# Minibinder variants against an ESAT-6-like protein from Paenibacillus

The target is an ESAT-6-like protein from an unclassified Paenibacillus, and the binder is a minibinder of 85 residues.

Target sequence: MGATTTITPQQLDQTKTSLSKLGEEIVIFNNDINRWLQEITNSWDDDKVRKLQEEYKANYGKALTQLNQQIVDFNKHITSVQEIYQTLSNTDY

Starting binder sequence: LKELLKAIQEFRKIHEKGIKAFKKLADELGDDSDLKKKFEKLLKRAKKIDKKLEVLEDFVKDLLKGKEDEDKIFSKFLKKISKVN

Everything said here about binding is inferred from computation; structures and outcomes alike were computed, and none was measured.

## Glutamine for Glu3, glutamine for Ile14, isoleucine for Leu25

The first variant was built on the starting design, which served as the template. It put glutamine in place of Glu3, glutamine in place of Ile14 and isoleucine in place of Leu25, all in the binder's first helix. Predicted affinity was about unchanged, and the template stayed as it was.

Residue 3 had only a marginal contact with the target's Gln70 and kept it. Ile14 had rested against the target's Asn59 and Tyr60; Gln14 touched Asn59 and Ala63 instead. Leu25 had met Trp44 and Leu52 of the target, while Ile25 met Ile40 and Leu52. Isoleucine is as greasy as leucine, which probably helped residue 25 keep a nonpolar contact.

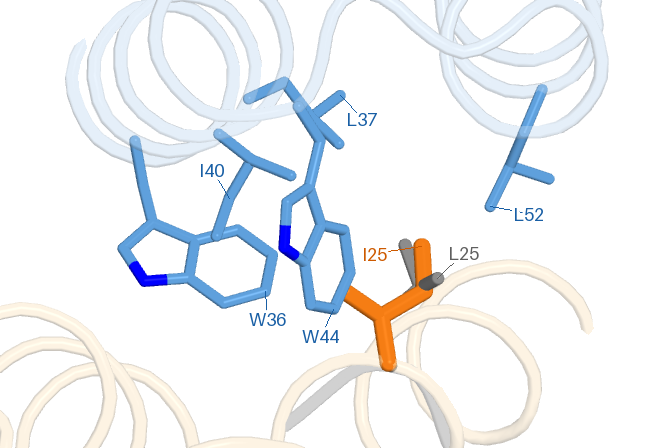
Close-up of isoleucine in place of Leu25, with the old side chain in gray, the new one in orange and the target's Trp36, Leu37, Ile40, Trp44 and Leu52 in blue. These views use one predicted model apiece and draw its polar contacts as dashes; only those that persist from model to model count as bonds in the text.

## Threonine for Leu4, tyrosine for Leu29, threonine for Phe77

This variant placed threonine at Leu4 near the start of helix 1, tyrosine at Leu29 in the following loop, and threonine at Phe77 in helix 3. It was a poorer predicted binder, so none of the edits was kept.

Leu4 had covered the target's Gln70 and Phe74. Thr4 hydrogen-bonded to Gln70 but lost Phe74. Tyr29 gained ground, reaching the target's Ile40, Trp44 and Val49 and hydrogen-bonding to Asp46, where Leu29 had no lasting contact. Phe77 had sat against the target's Thr15 and Ser18; Thr77 reached neither. The likeliest reason for the drop is the loss of nonpolar surface at residues 4 and 77, though the variant cannot divide the blame.

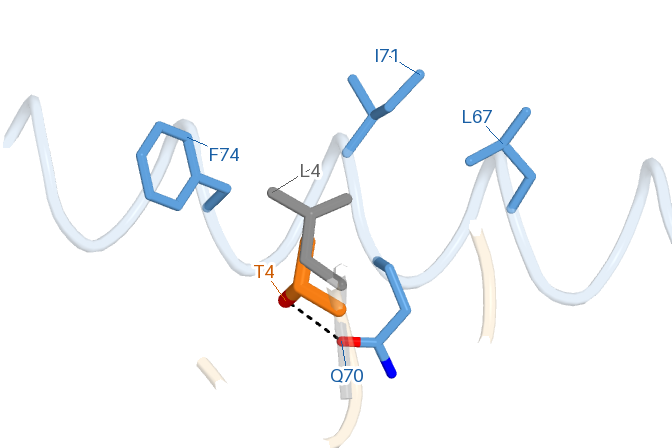
Close-up of threonine in place of Leu4, with the target's Leu67, Gln70, Ile71 and Phe74.

## Glycine for Leu35, arginine for Phe74, arginine for Leu78

Here glycine replaced Leu35 at the start of helix 2, and arginine replaced both Phe74 and Leu78 in helix 3. Predicted affinity was lower, and the template was retained.

Leu35 had lain against the target's Glu39 and Ile40, and its backbone hydrogen-bonded to Trp36. Gly35 kept only the backbone bond. Arg74 held on to the target's Ile7 and Leu12 but not Thr15. Arg78 hydrogen-bonded to Gln14 and gave up Gln11 and Thr15. Two charged side chains in place of nonpolar ones probably suited this surface poorly, but the glycine may have contributed too.

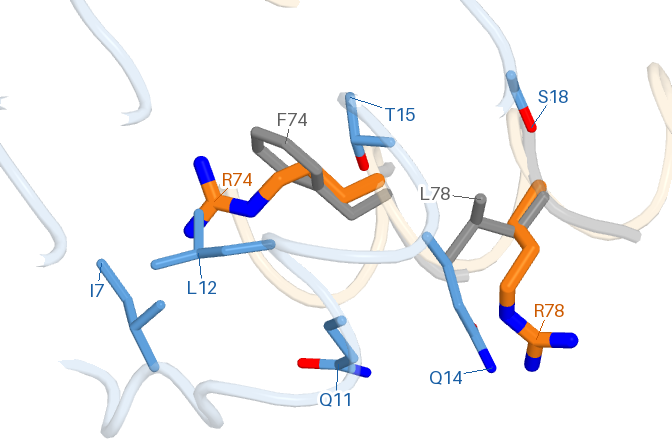
Close-up of arginine in place of Phe74 and arginine in place of Leu78, with the target's Ile7, Gln11, Leu12, Gln14, Thr15 and Ser18.

## Phenylalanine for Leu35, lysine for Leu43, serine for Asp71

This variant combined phenylalanine in place of Leu35, lysine in place of Leu43, also in helix 2, and serine in place of Asp71 in helix 3. The prediction barely moved, and the template did not change.

Phe35 kept the backbone hydrogen bond to the target's Trp36 and the contacts with Glu39 and Ile40, and added Ser43. Residue 43 had no lasting target contact with either side chain. Asp71 had touched the target's Ile7; Ser71 still did, and its side chain also hydrogen-bonded to the backbone of Thr6. These small gains in contact came with no predicted benefit, and the contacts don't show why.

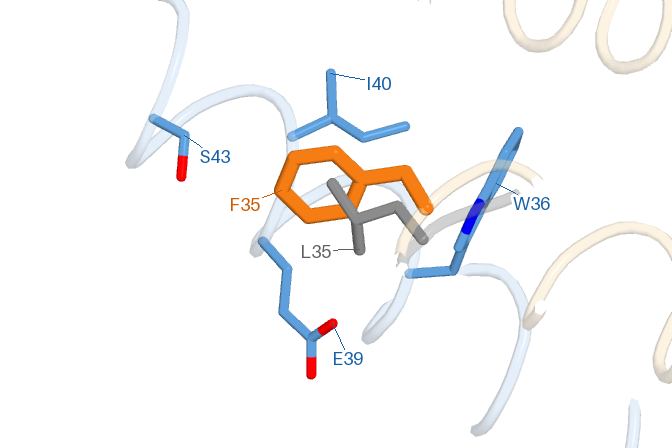
Close-up of phenylalanine in place of Leu35, with the target's Trp36, Glu39, Ile40 and Ser43.

## Glutamine for Glu10, asparagine for Glu28

Two acidic residues of helix 1 were made neutral: glutamine took the place of Glu10 and asparagine that of Glu28. The variant was rated level with the template, which was kept.

Glu10 had no lasting target contact, and Gln10 only grazed the target's Gln66. Glu28, near the end of the helix, had lain against the target's Trp44, and Asn28 did the same. Since that contact survived the loss of charge, it probably did not depend on the charge.

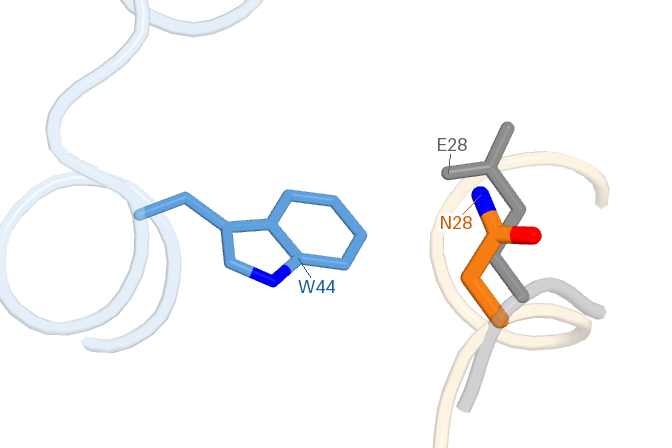
Close-up of asparagine in place of Glu28, with the target's Trp44.

## Leucine for Phe22, lysine for Glu28, phenylalanine for Leu29

This variant carried leucine in place of Phe22 in the middle of helix 1, lysine in place of Glu28, and phenylalanine in place of Leu29 in the loop. Predicted affinity held steady, and the template remained in force.

Phe22 had been surrounded by the target's Ile33, Trp36, Leu37, Leu52 and Tyr56, and Leu22 touched all five. Lys28 still lay against the target's Trp44. Phe29 reached Ile40 and Trp44, where Leu29 had held nothing firmly. Leucine is smaller than phenylalanine but also nonpolar, which probably explains why the contacts around residue 22 survived.

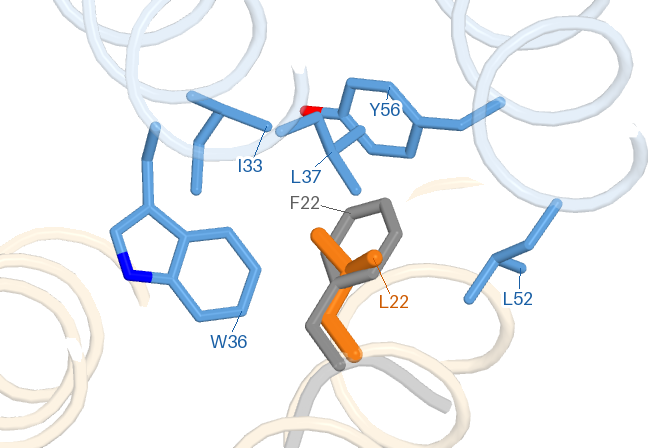
Close-up of leucine in place of Phe22, with the target's Ile33, Trp36, Leu37, Leu52 and Tyr56.

## Asparagine for Glu3, phenylalanine for Leu25, histidine for Phe77

Asparagine replaced Glu3, phenylalanine replaced Leu25 and histidine replaced Phe77. The result was a poorer predicted binder, and the template stood.

Asn3 made the same marginal contact with the target's Gln70. Phe25 kept Trp44 and Leu52 and added Val49. His77 lost the contacts that Phe77 had made with the target's Thr15 and Ser18. Nearby, binder residue Phe59 also lost Thr15. The more polar histidine is a plausible cause, as the other two sites lost no contacts, but the edits were not tested apart.

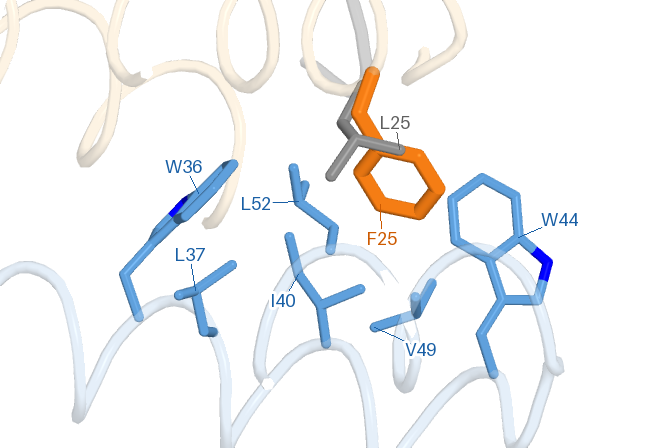
Close-up of phenylalanine in place of Leu25, with the target's Trp36, Leu37, Ile40, Trp44, Val49 and Leu52.

## Tyrosine for Leu42, isoleucine for Ala46, valine for Lys52

Three helix 2 residues changed together: tyrosine for Leu42, isoleucine for Ala46 and valine for Lys52. Predicted affinity fell, and the edits were dropped.

Leu42 had touched the target's Phe29, Asp32, Ile33 and Trp36; Tyr42 kept all but Phe29. Ala46 had rested on Phe29, yet the larger Ile46 only grazed it. Val52 stayed against the target's Leu22 but could not form the salt bridge that Lys52 had made with Glu25. Losing that pairing of opposite charges may have hurt, as may the weaker hold on Phe29.

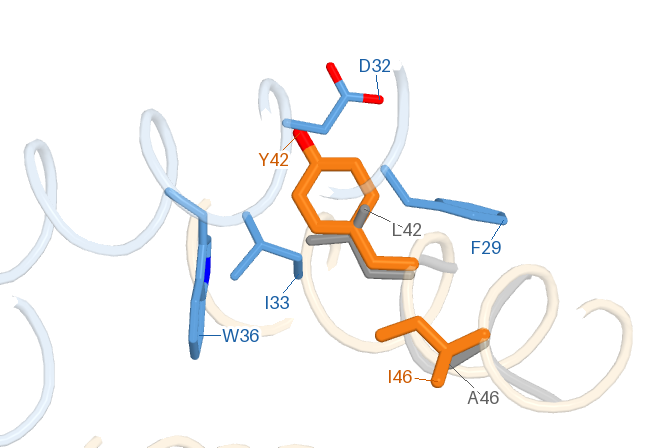
Close-up of tyrosine in place of Leu42 and isoleucine in place of Ala46, with the target's Phe29, Asp32, Ile33 and Trp36.

## Isoleucine for Arg45, leucine for Phe77

Isoleucine took the place of Arg45 in helix 2, and leucine that of Phe77 in helix 3. Predicted affinity was essentially the same, and the template was left alone.

Arg45 had lain along the target's Phe29 and formed a salt bridge with Asp32. Ile45 kept Phe29 and lost the salt bridge. Leu77 made only a slight contact with Thr15 and none with Ser18. Ile45's nonpolar contact with Phe29 may have made up for the lost charge pair.

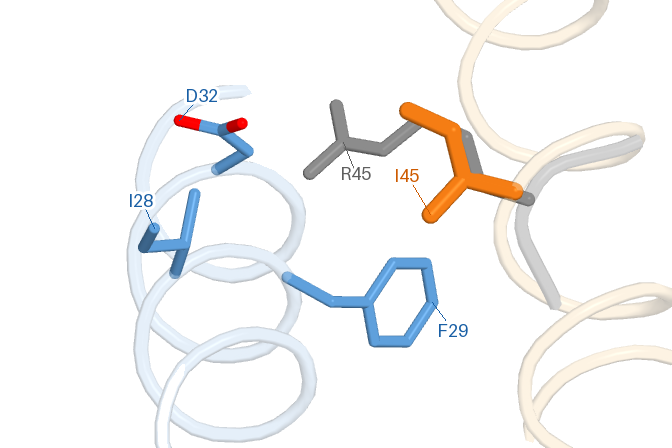
Close-up of isoleucine in place of Arg45, with the target's Ile28, Phe29 and Asp32.

## Methionine for Phe11, serine for Gly18, phenylalanine for Leu42

This variant put methionine in place of Phe11 and serine in place of Gly18, both in helix 1, with phenylalanine in place of Leu42 in helix 2. It was a better predicted binder, and it became the new template with all three edits.

Met11 kept the target's Tyr60, Ala63, Leu64 and Leu67 but gave up Ile26. Ser18 touched Tyr56, where Gly18 had no lasting contact. Phe42 kept Asp32, Ile33 and Trp36 and lost Phe29. Elsewhere, binder residue Ile14 gained Ala63 and Leu35 gained Trp36. The new contact from Ser18 may have helped, but which edit mattered most is unknown.

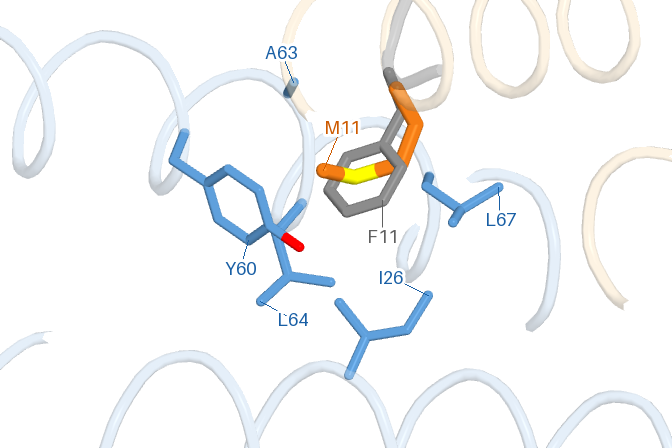
Close-up of methionine in place of Phe11, with the target's Ile26, Tyr60, Ala63, Leu64 and Leu67.

## Alanine for Leu29, aspartate for Ser75

On the new template, alanine replaced Leu29 in the loop and aspartate replaced Ser75 in helix 3. The prediction showed no real change, and neither edit was carried forward.

Leu29 now touched the target's Trp44, and the much smaller Ala29 did so too. Ser75 had hydrogen-bonded to the target's Gln11; Asp75 lost that bond and kept a marginal contact. The hydrogen bond was therefore probably worth little to the prediction.

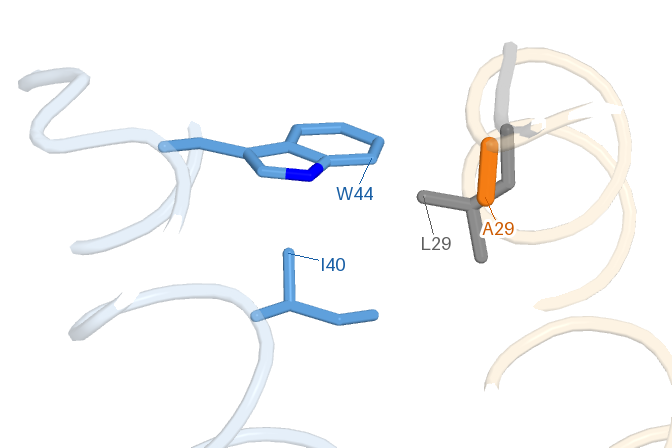
Close-up of alanine in place of Leu29, with the target's Ile40 and Trp44.

## Leucine for Phe22, glutamate for Lys38

Leucine in place of Phe22 came back, this time with glutamate in place of Lys38 in helix 2. Predicted affinity was higher, and the variant, with both edits, became the template.

Leu22 again touched the target's Ile33, Trp36, Leu37, Leu52 and Tyr56, just as Phe22 had. Lys38 had formed a salt bridge with the target's Glu39. Glu38 rested on Trp36 instead, with its negative charge close to that of Glu39. Like charges repel, so the contacts do not explain the gain.

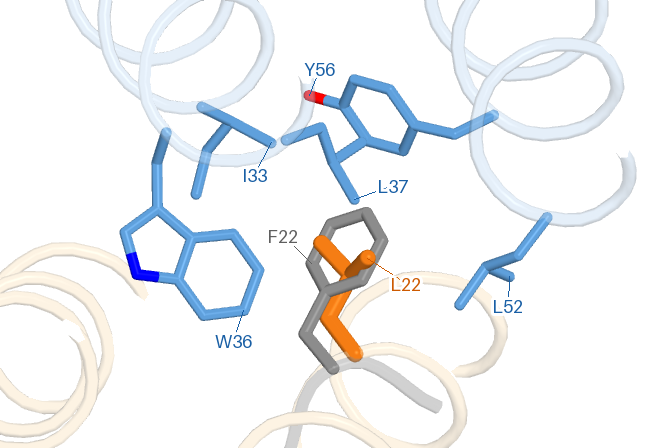
Close-up of leucine in place of Phe22 on the later template, with the target's Ile33, Trp36, Leu37, Leu52 and Tyr56.

## Alanine for Leu35, glutamine for Phe74

Alanine replaced Leu35 in helix 2, and glutamine replaced Phe74 in helix 3. This was a poorer predicted binder, and the template was kept.

Ala35 retained the backbone hydrogen bond to the target's Trp36, but the side-chain contacts with Trp36 and Glu39 were gone. Phe74 had been in touch with Ile7, Leu12, Thr15 and Ile78 of the target; Gln74 had only a hydrogen bond to Thr15. Both edits removed nonpolar surface, the probable reason for the drop.

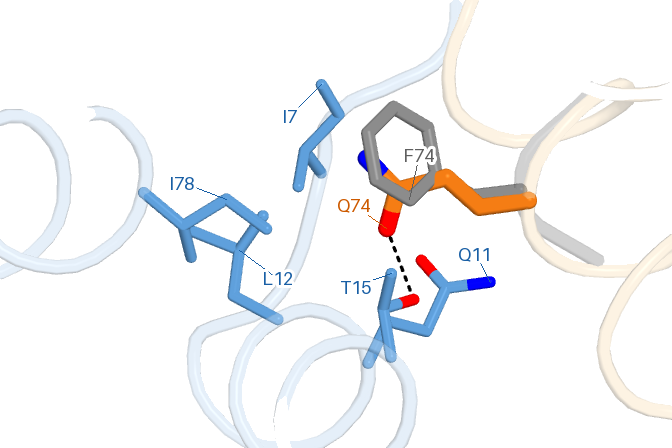
Close-up of glutamine in place of Phe74, with the target's Ile7, Gln11, Leu12, Thr15 and Ile78.

## Valine for Ile14, serine for Ala21, glycine for Ala46

The edits here were valine for Ile14 and serine for Ala21 in helix 1, and glycine for Ala46 in helix 2. Predicted affinity was on a par with the template, which was retained.

Val14 kept the target's Asn59, Tyr60 and Ala63. Residue 21 grazed Leu52 before and after. Gly46, with no side chain to offer, reduced the contact with Phe29 to a slight one. All three edits were small in size, which probably accounts for the limited effect.

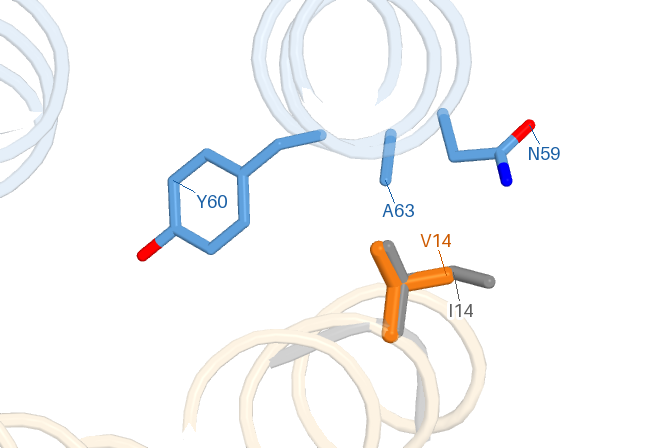
Close-up of valine in place of Ile14, with the target's Asn59, Tyr60 and Ala63.

## Isoleucine for Glu3, methionine for Leu22, histidine for Ile49

Isoleucine was placed at Glu3, methionine at Leu22 and histidine at Ile49 in the middle of helix 2. The variant was a far poorer predicted binder, and the template stayed.

Ile3 made a firmer contact with the target's Gln70. Met22 kept Leu37 but lost Ile33, Trp36, Leu52 and Tyr56. His49 still touched the target's Glu25, Ile26 and Phe29, as Ile49 had, though with a more polar side chain. The broad loss around residue 22 is a likely contributor, and the histidine may be another.

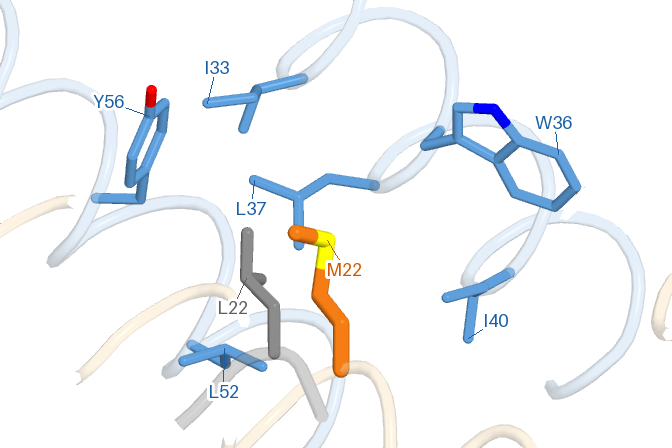
Close-up of methionine in place of Leu22, with the target's Ile33, Trp36, Leu37, Ile40, Leu52 and Tyr56.

## Histidine for Glu3, phenylalanine for Leu35, valine for Leu53

This variant had histidine in place of Glu3, phenylalanine in place of Leu35 and valine in place of Leu53 in helix 2. Predicted affinity was much as before, and the template was unchanged.

His3 only brushed the target's Gln70. Phe35 kept its backbone hydrogen bond to Trp36 and its contact with Glu39, and traded side-chain contact with Trp36 for Ile40 and Ser43. Val53 touched Leu22 of the target, where Leu53 had touched Ile26. One nonpolar contact replaced another at residue 53, which may be why little changed.

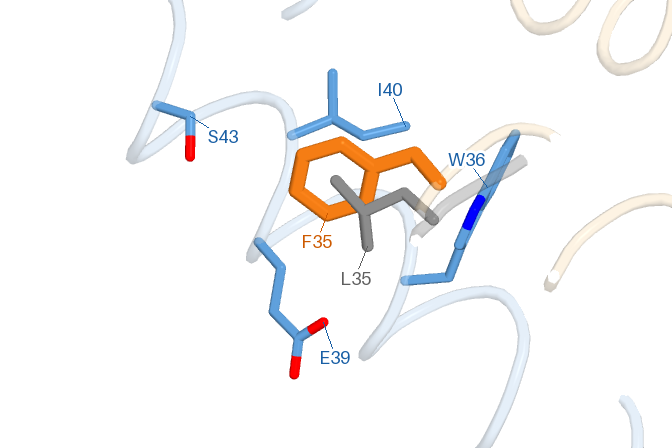
Close-up of phenylalanine in place of Leu35 on the later template, with the target's Trp36, Glu39, Ile40 and Ser43.

## Isoleucine for Met11, tryptophan for His15, arginine for Ile49

Isoleucine replaced Met11, tryptophan replaced His15 and arginine replaced Ile49. Predicted affinity was far lower, and the edits were rejected.

Ile11 kept all four of Met11's target contacts: Tyr60, Ala63, Leu64 and Leu67. His15 had touched Phe29 and hydrogen-bonded to Tyr60; Trp15 lost the bond, kept both residues and added Ile26. Arg49 formed a salt bridge with the target's Asp32 but gave up Glu25 and Ile26. A charged side chain in place of isoleucine is a plausible cause, though the bulky tryptophan cannot be excluded.

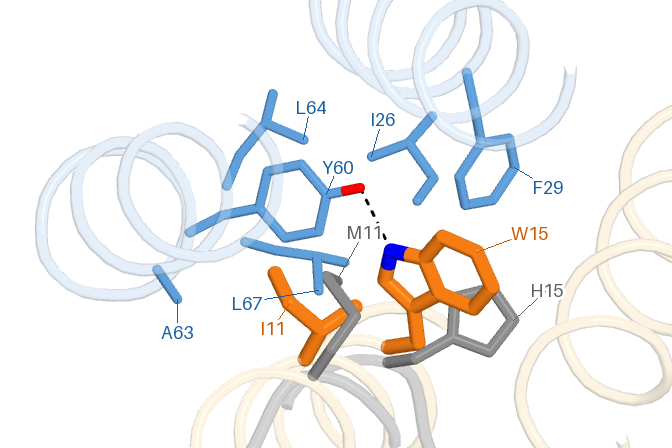
Close-up of isoleucine in place of Met11 and tryptophan in place of His15, with the target's Ile26, Phe29, Tyr60, Ala63, Leu64 and Leu67.

## The final design

The overall best was the template carrying Met11, Ser18, Leu22, Glu38 and Phe42. It was a better predicted binder than the starting design.

Final binder sequence: LKELLKAIQEMRKIHEKSIKALKKLADELGDDSDLKKEFEKFLKRAKKIDKKLEVLEDFVKDLLKGKEDEDKIFSKFLKKISKVN

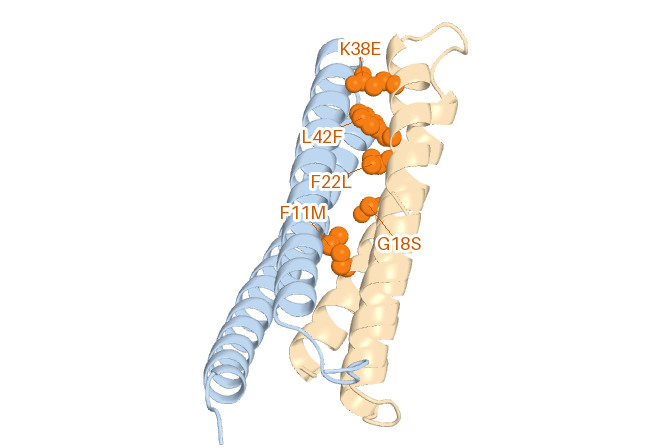
The whole final complex, with the target in pale blue, the binder in pale orange and the side chains that differ from the start as orange spheres.

## What this target wants from a binder

The predictions favor a largely nonpolar binder face. At residue 22, amid the target's Ile33, Trp36, Leu37, Leu52 and Tyr56, leucine and phenylalanine both held the full set of contacts; methionine lost most of them in a much poorer variant. Residue 49, beside Glu25, Ile26 and Phe29, is best left as isoleucine: histidine and arginine each appeared in a far poorer variant, though never alone.

In helix 3, residue 74 favors phenylalanine against the target's Ile7, Leu12 and Thr15, since arginine and glutamine both came with losses. Residue 77 favors phenylalanine or perhaps leucine over threonine or histidine. At residue 35, leucine and phenylalanine fared better than glycine or alanine, but the last two were tried only alongside polar edits at residue 74.

Methionine at residue 11, serine at 18 and phenylalanine at 42 are favored as a set, with no separate credit. Leucine at 22 with glutamate at 38 is likewise favored as a pair; leucine had shown no gain in earlier company.

Charge needs more caution. Lysine at residue 52 can pair with the target's Glu25 and is worth keeping, but the salt bridges from residues 38 and 45 were lost without a predicted penalty. Residues 3 and 28 tolerated varied side chains and look like poor places to seek large gains. Above all, avoid putting polar or charged groups where the binder's nonpolar side chains meet the target, even when they offer a new hydrogen bond or salt bridge.